# Side-Chain Preferences at the Surface of a Bacterial Transcriptional Regulator

A valine lay exposed among the charged and polar residues of one helix in the target, a bacterial two-component transcriptional regulator. This helix and the loops around it formed the site for a 92-residue minibinder. All structures and outcomes described here were computed, and no affinity was measured.

Target sequence: MLARRANPDSVQTKLSVGDLELDLLTRKVQRAGQDIDLQPREFRLLEYLMKHSGQVVTRTMLLENVWEYHFDPQTNVIDVHISRLRSKIDKNFEEPLLHTIRGAGYSLRAAD

Starting binder sequence: EEDLDEELERIERRYERVYNRLMRLDYRIDDLWDEYYRRRRRSRRSRRERQRIYDALDRQFQKLDRLYDRIMEILERRARRRRRRRRRRRRR

Folding the sequences together gives this model.
Amino acid sequence: MLARRANPDSVQTKLSVGDLELDLLTRKVQRAGQDIDLQPREFRLLEYLMKHSGQVVTRTMLLENVWEYHFDPQTNVIDVHISRLRSKIDKNFEEPLLHTIRGAGYSLRAAD
Amino acid sequence: EEDLDEELERIERRYERVYNRLMRLDYRIDDLWDEYYRRRRRSRRSRRERQRIYDALDRQFQKLDRLYDRIMEILERRARRRRRRRRRRRRR
Repeated sequence: MLARRANPDSVQTKLSVGDLELDLLTRKVQRAGQDIDLQPREFRLLEYLMKHSGQVVTRTMLLENVWEYHFDPQTNVIDVHISRLRSKIDKNFEEPLLHTIRGAGYSLRAAD
Repeated sequence: EEDLDEELERIERRYERVYNRLMRLDYRIDDLWDEYYRRRRRSRRSRRERQRIYDALDRQFQKLDRLYDRIMEILERRARRRRRRRRRRRRR
């Protein structure tokens, strides 16, 4: 039998990095079982970072893929959103997930 | 009557000052996490210091949100005035 059956669940509807979980269908976000309340842009930002887990994500990548080149009159809006997201997902927990790679961008990854 | 450009510049300068303070706090929290994780300093003092910085960040977020809303309001007013001036020129 040469034909491979398509896995009906091959499209993942959930993302996870360490103990952080994001559900794409319900838009629920939990860290270590605790709900994290995100604004819509913060959710899209987290989604993008999780899909690129372990990679350095530049400000240009975020402008293109999260802000979709919609100009924001404040040049620093991306940094403010990153800081707000970091506060929400790391503040009350024992390990940070959102890291600043100075001079390059940001990375979401579990510590090892 | 109002100089929208002058008001915008004033609000943007305030935004930049609050933003700079926020970024200093954000760098400090990044350093505190680095000290905690890489140097394995898991003290109650370290946790309390991180919490104090997060509380300060929350206050800056609130200030920035209000300033951002004011900036967007000014920009929308300016755009409406420019569109109205263009329509009047076309009619004449």

Two binder helices lay across the site, centred on the target's Val80 and Ser83. Each trial introduced mutations into the baseline, meaning the best design so far, and was compared with it. The starting design served as baseline until replaced.

## The face of the target helix

In trial 1, the binder was altered by Tyr15→Phe and Phe61→Tyr, and its predicted grip was greatly loosened. In the baseline, Tyr15 on the first helix rested against the target's Gln74, and Phe61 on the second covered Ser83 and Arg84. One ring lost a hydroxyl and the other gained one, but the variant could not be placed reliably, so their effects remained unresolved.

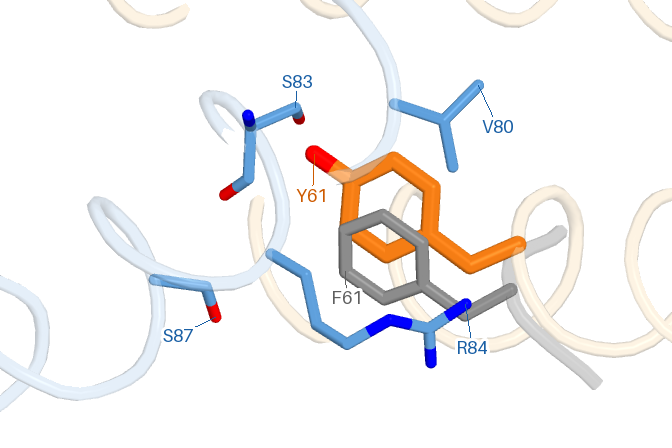
Phe61→Tyr, overlaid on the baseline pose, near Val80, Ser83, Arg84 and Ser87, with the old side chain gray, the new one orange and target residues blue. Here and below, any dashes link polar atoms that lie close in one sampled model; some don't hold up in repeat predictions, and the text doesn't count them.

Introduced into the second helix in trial 2, Tyr54→Gln, Phe61→Leu, Asp65→Glu and Tyr68→Lys produced a large loss in predicted binding. Tyr54 had lain against the target's Ser87 and Lys91, and Asp65 had formed a salt bridge with Arg84. No dependable pose emerged. Since glutamate preserved the charge, the loss of aromatic surface seemed the likelier cause.

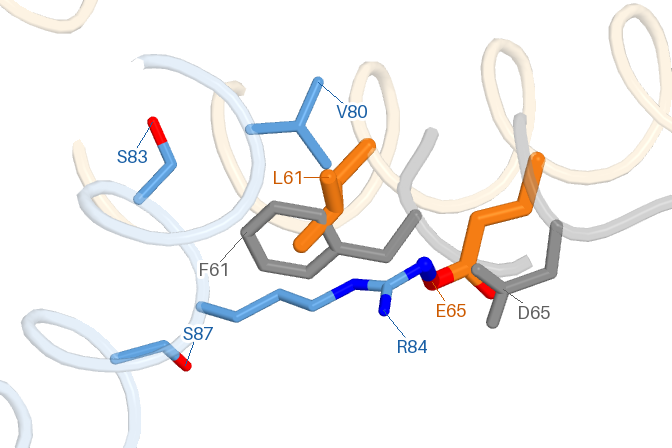
Phe61→Leu and Asp65→Glu beside the target's Val80, Ser83, Arg84 and Ser87.

For Tyr15→His with Asp65→Asn, in trial 3, the computed change in binding was a steep decrease. The mutations shrank the ring beside the target's Gln74 and neutralised the partner of Arg84. Either could have mattered, and the pose was too uncertain to distinguish them.

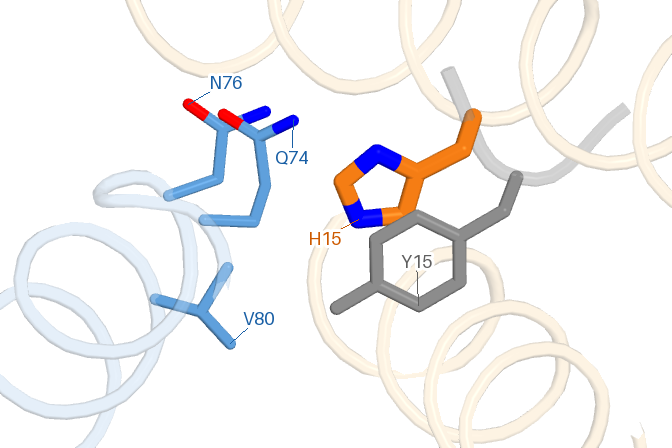
Tyr15→His near the target's Gln74, Asn76 and Val80.

Given Asp26→Ser, Tyr36→Gln and Tyr37→Ile in trial 4, binding was expected to diminish. On the first helix, Asp26 had hydrogen-bonded to the target's Ser83 and paired with Arg86, which a neutral serine could not do in the same way. Tyr36 had bonded to Glu94, and Tyr37 had met the target's C-terminus. The new arrangement could not be modelled with confidence.

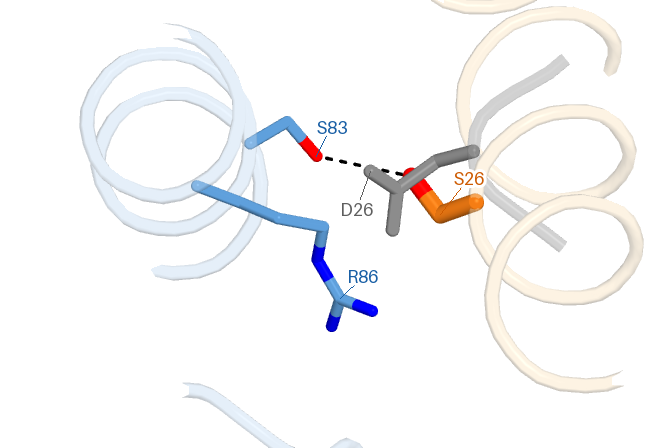
Asp26→Ser opposite the target's Ser83 and Arg86.

Trial 5 combined Phe61→Tyr, Leu64→Ser, Asp65→Leu and Leu75→Lys, and the modelled grip slackened sharply. The binder's Leu64 had covered the target's Val80, and Leu75 had touched Pro73. Polar replacements would poorly suit such nonpolar partners, although no reliable pose supported that reading and Phe61→Tyr had already appeared in a weak variant.

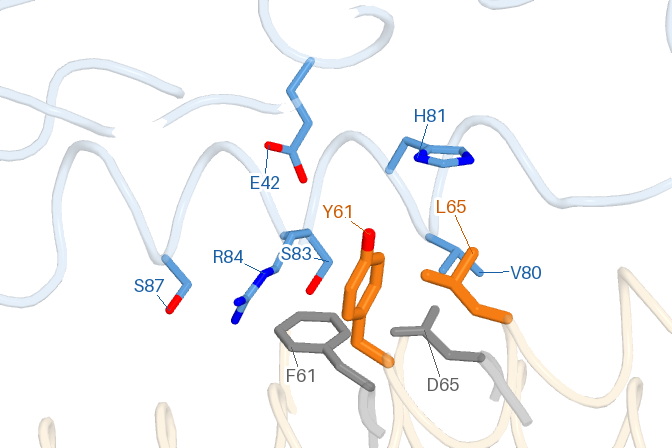
Phe61→Tyr and Asp65→Leu near the target's Val80, His81, Ser83 and Arg84.

In trial 6, Tyr27→Phe, Arg47→Lys and Phe61→Trp produced a loss in predicted binding. Phe27 settled against the target's Thr100 and Arg102, where tyrosine had made only glancing contact, and Lys47 kept the salt bridge to Glu94. Trp61 shifted from Ser83 toward Val80, while the Asp26–Ser83 hydrogen bond and Asp65–Arg84 salt bridge disappeared. The larger ring may have displaced its polar neighbours.

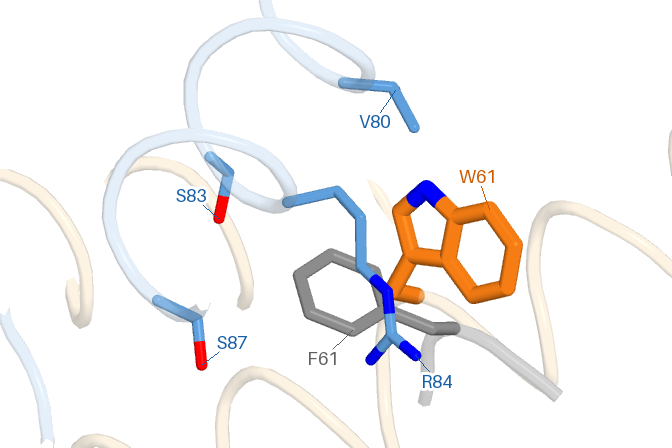
Phe61→Trp against the target's Val80, Ser83, Arg84 and Ser87.

The predicted change for Tyr19→His, Trp33→Leu and Tyr36→His, in trial 7, was a large decrease. Tyr19 had covered the target's Asn76 and Val80 and hydrogen-bonded to Asp79. Farther along the first helix, Trp33 had spanned Asp90, Glu94, Glu95 and Pro96. Smaller side chains plausibly left both patches underfilled, though the binder's position was uncertain.

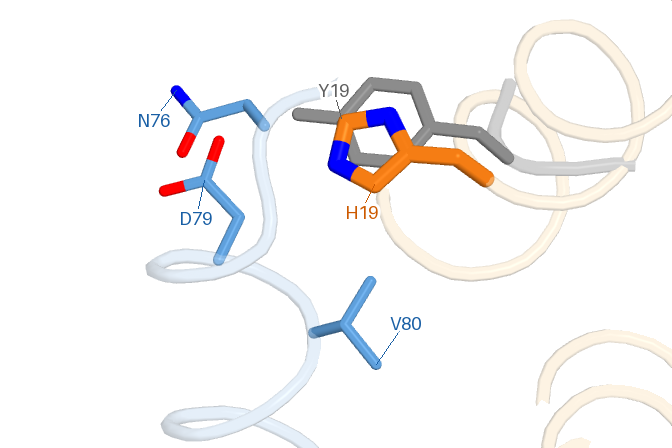
Tyr19→His beside the target's Asn76, Asp79 and Val80.

With Leu22→Phe, Tyr37→Arg, Phe61→Leu and Asp65→Tyr in trial 8, much poorer binding was expected. Leu22, on the first helix, had only grazed the target's Ser83. No trustworthy pose showed whether the rings at 22 and 65 could fit, but both variants carrying Leu61 had now fared badly.

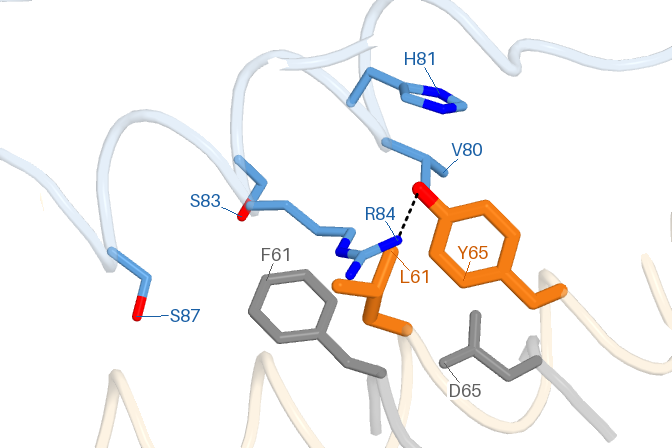
Phe61→Leu and Asp65→Tyr facing the target's Val80, His81, Ser83 and Arg84.

## The flanking loops and their junctions with the helix

In trial 9, the binder was altered by Tyr36→Phe and Met72→His, which loosened its predicted grip. Without a hydroxyl, Phe36 could no longer hydrogen-bond to the target's Glu94. At the opposite end of the site, His72 gave up methionine's contact with Pro73, and elsewhere the binder's Trp33 left Asp90. Either mutation could have been responsible.

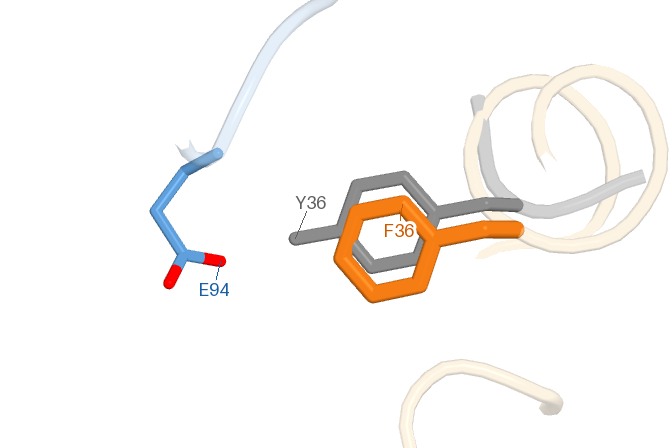
Tyr36→Phe next to the target's Glu94.

Introduced into the first helix in trial 10, Glu12→Tyr, Leu22→Met and Tyr36→Ile produced a gain in predicted binding, and all were carried forward. Tyr12 lay against the target's Gln74, which glutamate had scarcely reached, and the flexible Met22 extended over Val80 and Ser83. The binder's Tyr15 gained a hydrogen bond to the Thr75 backbone, and Arg50 paired with Glu94. Ile36 made no lasting contact, so the hydrogen bond from Tyr36 appeared dispensable in this setting.

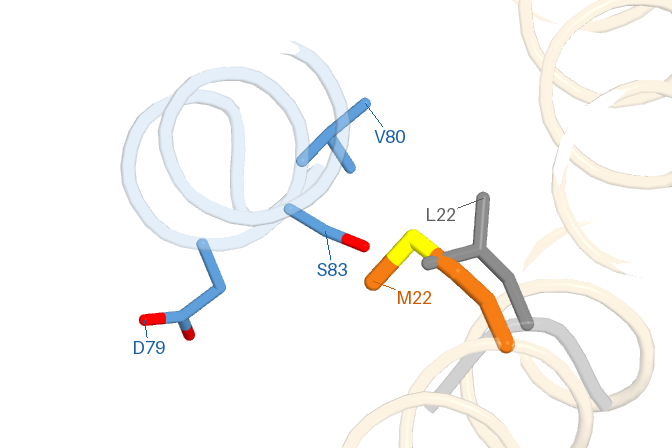
Leu22→Met beside the target's Asp79, Val80 and Ser83.

For Tyr19→Gln with Arg47→His, in trial 11, the computed change was a large decrease in binding. Glutamine lacked the ring that had covered the target's Asn76, Asp79 and Val80, while the shorter, mostly neutral histidine was a poor substitute in a salt bridge to Glu94. Without a credible pose, both explanations remained tentative.

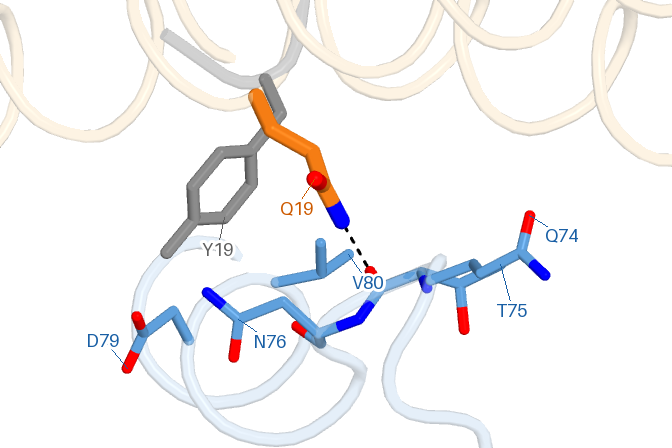
Tyr19→Gln near the target's Asn76, Asp79 and Val80.

Given Tyr15→Arg, Trp33→Tyr and Arg50→Lys in trial 12, expected binding was essentially unaltered, and the baseline was retained. Arg15 lost the contacts with the target's Thr75. Tyr33 stayed against Pro96 and bonded to the Asp90 backbone, while Lys50 exchanged the Glu94 salt bridge for bonds to the Lys91 and Phe93 backbone. These gains may have offset the losses, which included salt bridges elsewhere.

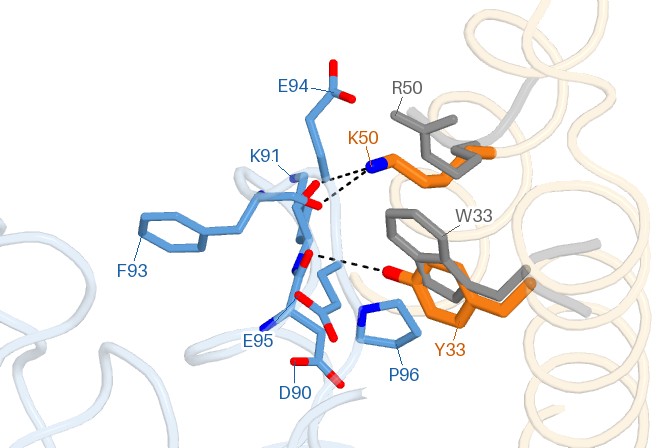
Trp33→Tyr and Arg50→Lys near the target's Asp90, Lys91, Phe93, Glu94 and Pro96.

## The serines and arginines of the target helix

In trial 13, Tyr19→Phe and Phe61→His tightened the predicted grip, and both entered the baseline. Phe19 preserved the packing against the target's Asn76, Asp79 and Val80 without the hydrogen bond, suggesting that the ring mattered more than the hydroxyl. His61 stayed against Ser83 and Arg84 and added a hydrogen bond to Ser83. A compact polar ring plausibly suited that spot, although neither mutation was tested alone.

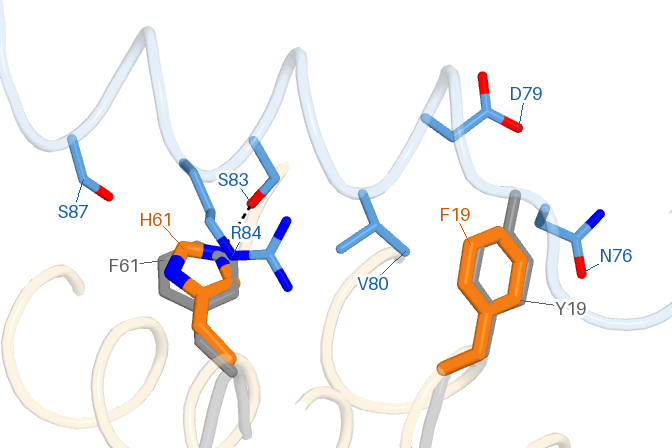
Phe61→His and Tyr19→Phe around the target's Asn76, Asp79, Val80, Ser83 and Arg84.

Introduced in trial 14, Tyr12→Phe, Asp30→Glu, Asp65→Lys and Tyr68→Phe produced a loss in predicted binding. Asp30 had paired with the target's Arg86 and hydrogen-bonded to Thr100, whereas the longer glutamate only brushed them. Lys65 put a positive charge near Arg84 and lost the salt bridge. Phe12 no longer held the target's Asp72 and Gln74, and Phe68 slipped from Thr75, so the cost may have been widely shared.

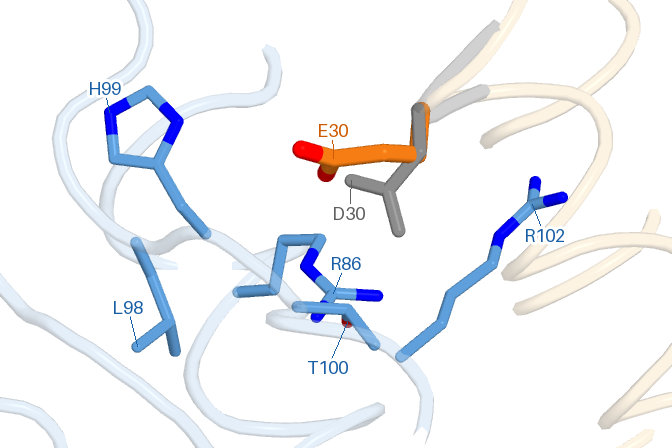
Asp30→Glu near the target's Arg86, Thr100 and Arg102.

The computed change for Phe19→Met, Arg50→Ile and Tyr54→Arg, in trial 15, was a sharp decrease in binding. The variant, which had no well-defined pose, lacked the ring over the target's Val80, a charged partner for Glu94 and the ring across Ser87, Asp90 and Lys91. An arginine so close to Lys91 might also have been repelled.

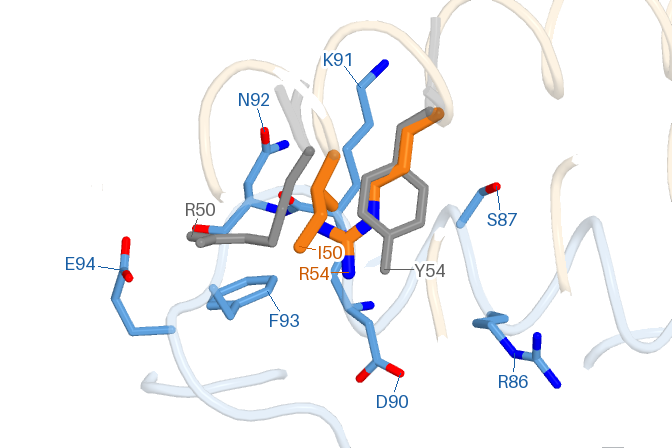
Tyr54→Arg and Arg50→Ile, overlaid on the baseline pose, near the target's Ser87, Asp90, Lys91 and Glu94.

## The two ends of the target helix

Given Tyr12→Lys, Met22→Ala, Asp31→Pro and Gln51→Lys in trial 16, binding was expected to be greatly diminished. The mutations removed the ring at the target's Gln74, the reach to Val80 and an acidic partner of Arg102, and placed a positive charge near Lys91. Proline may also have distorted the first helix. No reliable pose was available to separate these effects.

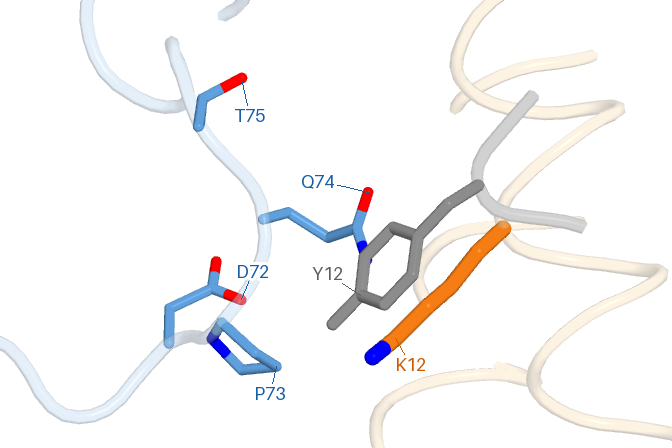
Tyr12→Lys beside the target's Asp72, Pro73, Gln74 and Thr75.

In trial 17, the binder was altered by Tyr54→Lys and Met72→Tyr, and its modelled grip was much weakened. Lys54 touched only the target's Lys91, abandoning Ser87 and Asp90, and salt bridges to Arg86, Arg102 and Glu95 were lost elsewhere. Binder position 72 made little contact before or after, which pointed to the missing ring at 54 as the likelier cause.

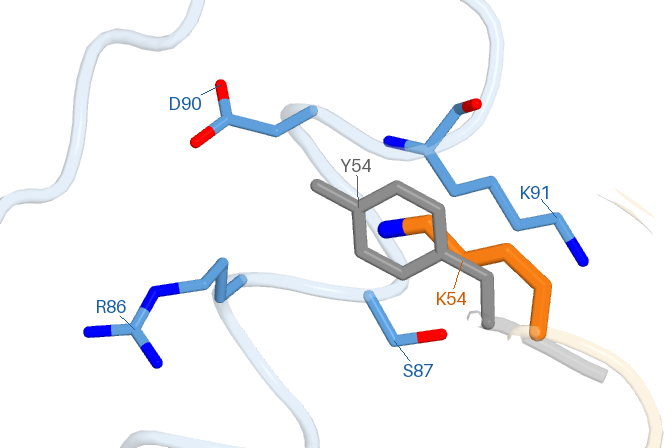
Tyr54→Lys near the target's Arg86, Ser87, Asp90 and Lys91.

In trial 18, Glu16→Asn, Tyr37→Arg, Tyr54→Phe and Asp65→Phe produced a gain in predicted binding and were carried forward. Positions 16 and 37 had no persistent target contact in either form. Phe54 preserved the packing on the target's Ser87, Asp90 and Lys91, while Phe65 traded the Arg84 salt bridge for packing across Val80, His81 and Arg84. The binder's Asp58 gained a hydrogen bond to Ser87 and Tyr68 reached Val77, although Asp26 lost its pairing with Arg86. Broader nonpolar coverage may explain the gain, but leucine and tyrosine at 65 had fared badly in other combinations.

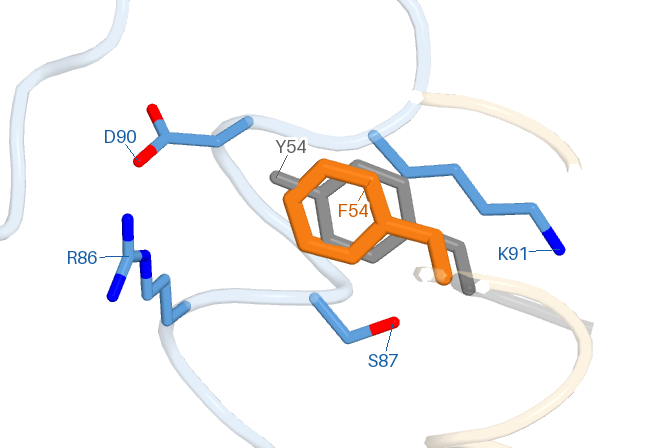
Tyr54→Phe against the target's Arg86, Ser87, Asp90 and Lys91.

For Tyr15→Thr with Ile71→His, in trial 19, the predicted change was a decrease in binding. Threonine appeared too short to reproduce the tyrosine's packing and backbone hydrogen bond at the target's Thr75, which the binder's Tyr68 also ceased to touch. His71, on the second helix, made no stable contact, but isoleucine had contributed little there.

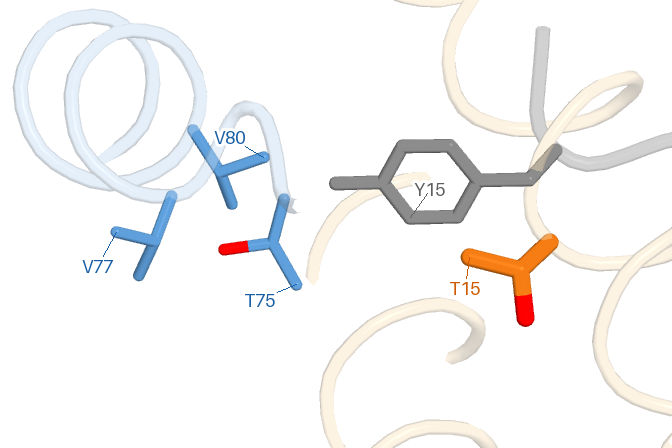
Tyr15→Thr near the target's Thr75, Val77 and Val80.

## The interface as a whole

The best design was that of trial 18, which also carried the mutations of trials 10 and 13. It had a confidently modelled interface and was predicted to bind far better than the starting design.

Final binder sequence: EEDLDEELERIYRRYNRVFNRMMRLDYRIDDLWDEIRRRRRRSRRSRRERQRIFDALDRQHQKLFRLYDRIMEILERRARRRRRRRRRRRRR

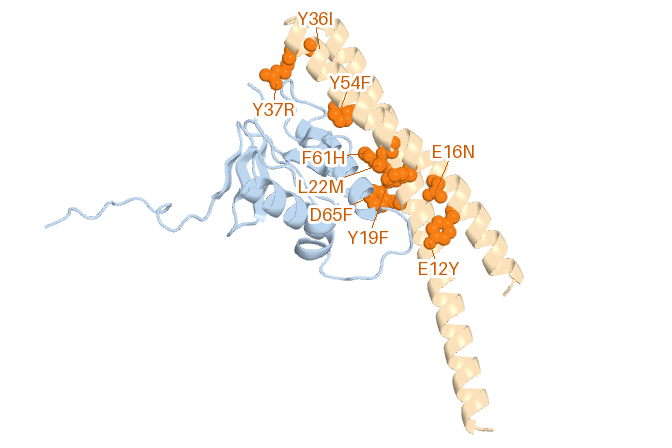
The final complex, with the target pale blue, the binder pale orange and side chains that differ from the start shown as orange spheres.

Because mutations always came in groups, preferences at individual positions remained inferences. The predictions favored a nonpolar cluster around the target's Val80, made of the binder's Phe19, Met22, Leu64 and Phe65. They also favored a small hydrogen-bonding ring, His61, at Ser83 and a six-membered ring at 54 across Ser87, Asp90 and Lys91. Tyrosines at 12, 15 and 68 covered the target from Pro73 to Val77, though arginine at 15 was tolerated in one combination.

Around this core, the preferred design matched charges. Binder aspartates at 30 and 31 met the target's Arg86 and Arg102, those at 55 and 58 met Lys91, and Asp26 bonded to Ser83. Arginines at 42, 47 and 50 met Glu94 and Glu95, beside an aromatic residue at 33 over Pro96.

The predictions argued against histidine, glutamine or methionine at 19, glutamine or a positive charge at 54, and leucine, tyrosine or tryptophan at 61. They also disfavored variants that cut back the side chains covering Val80 or put proline in the first helix.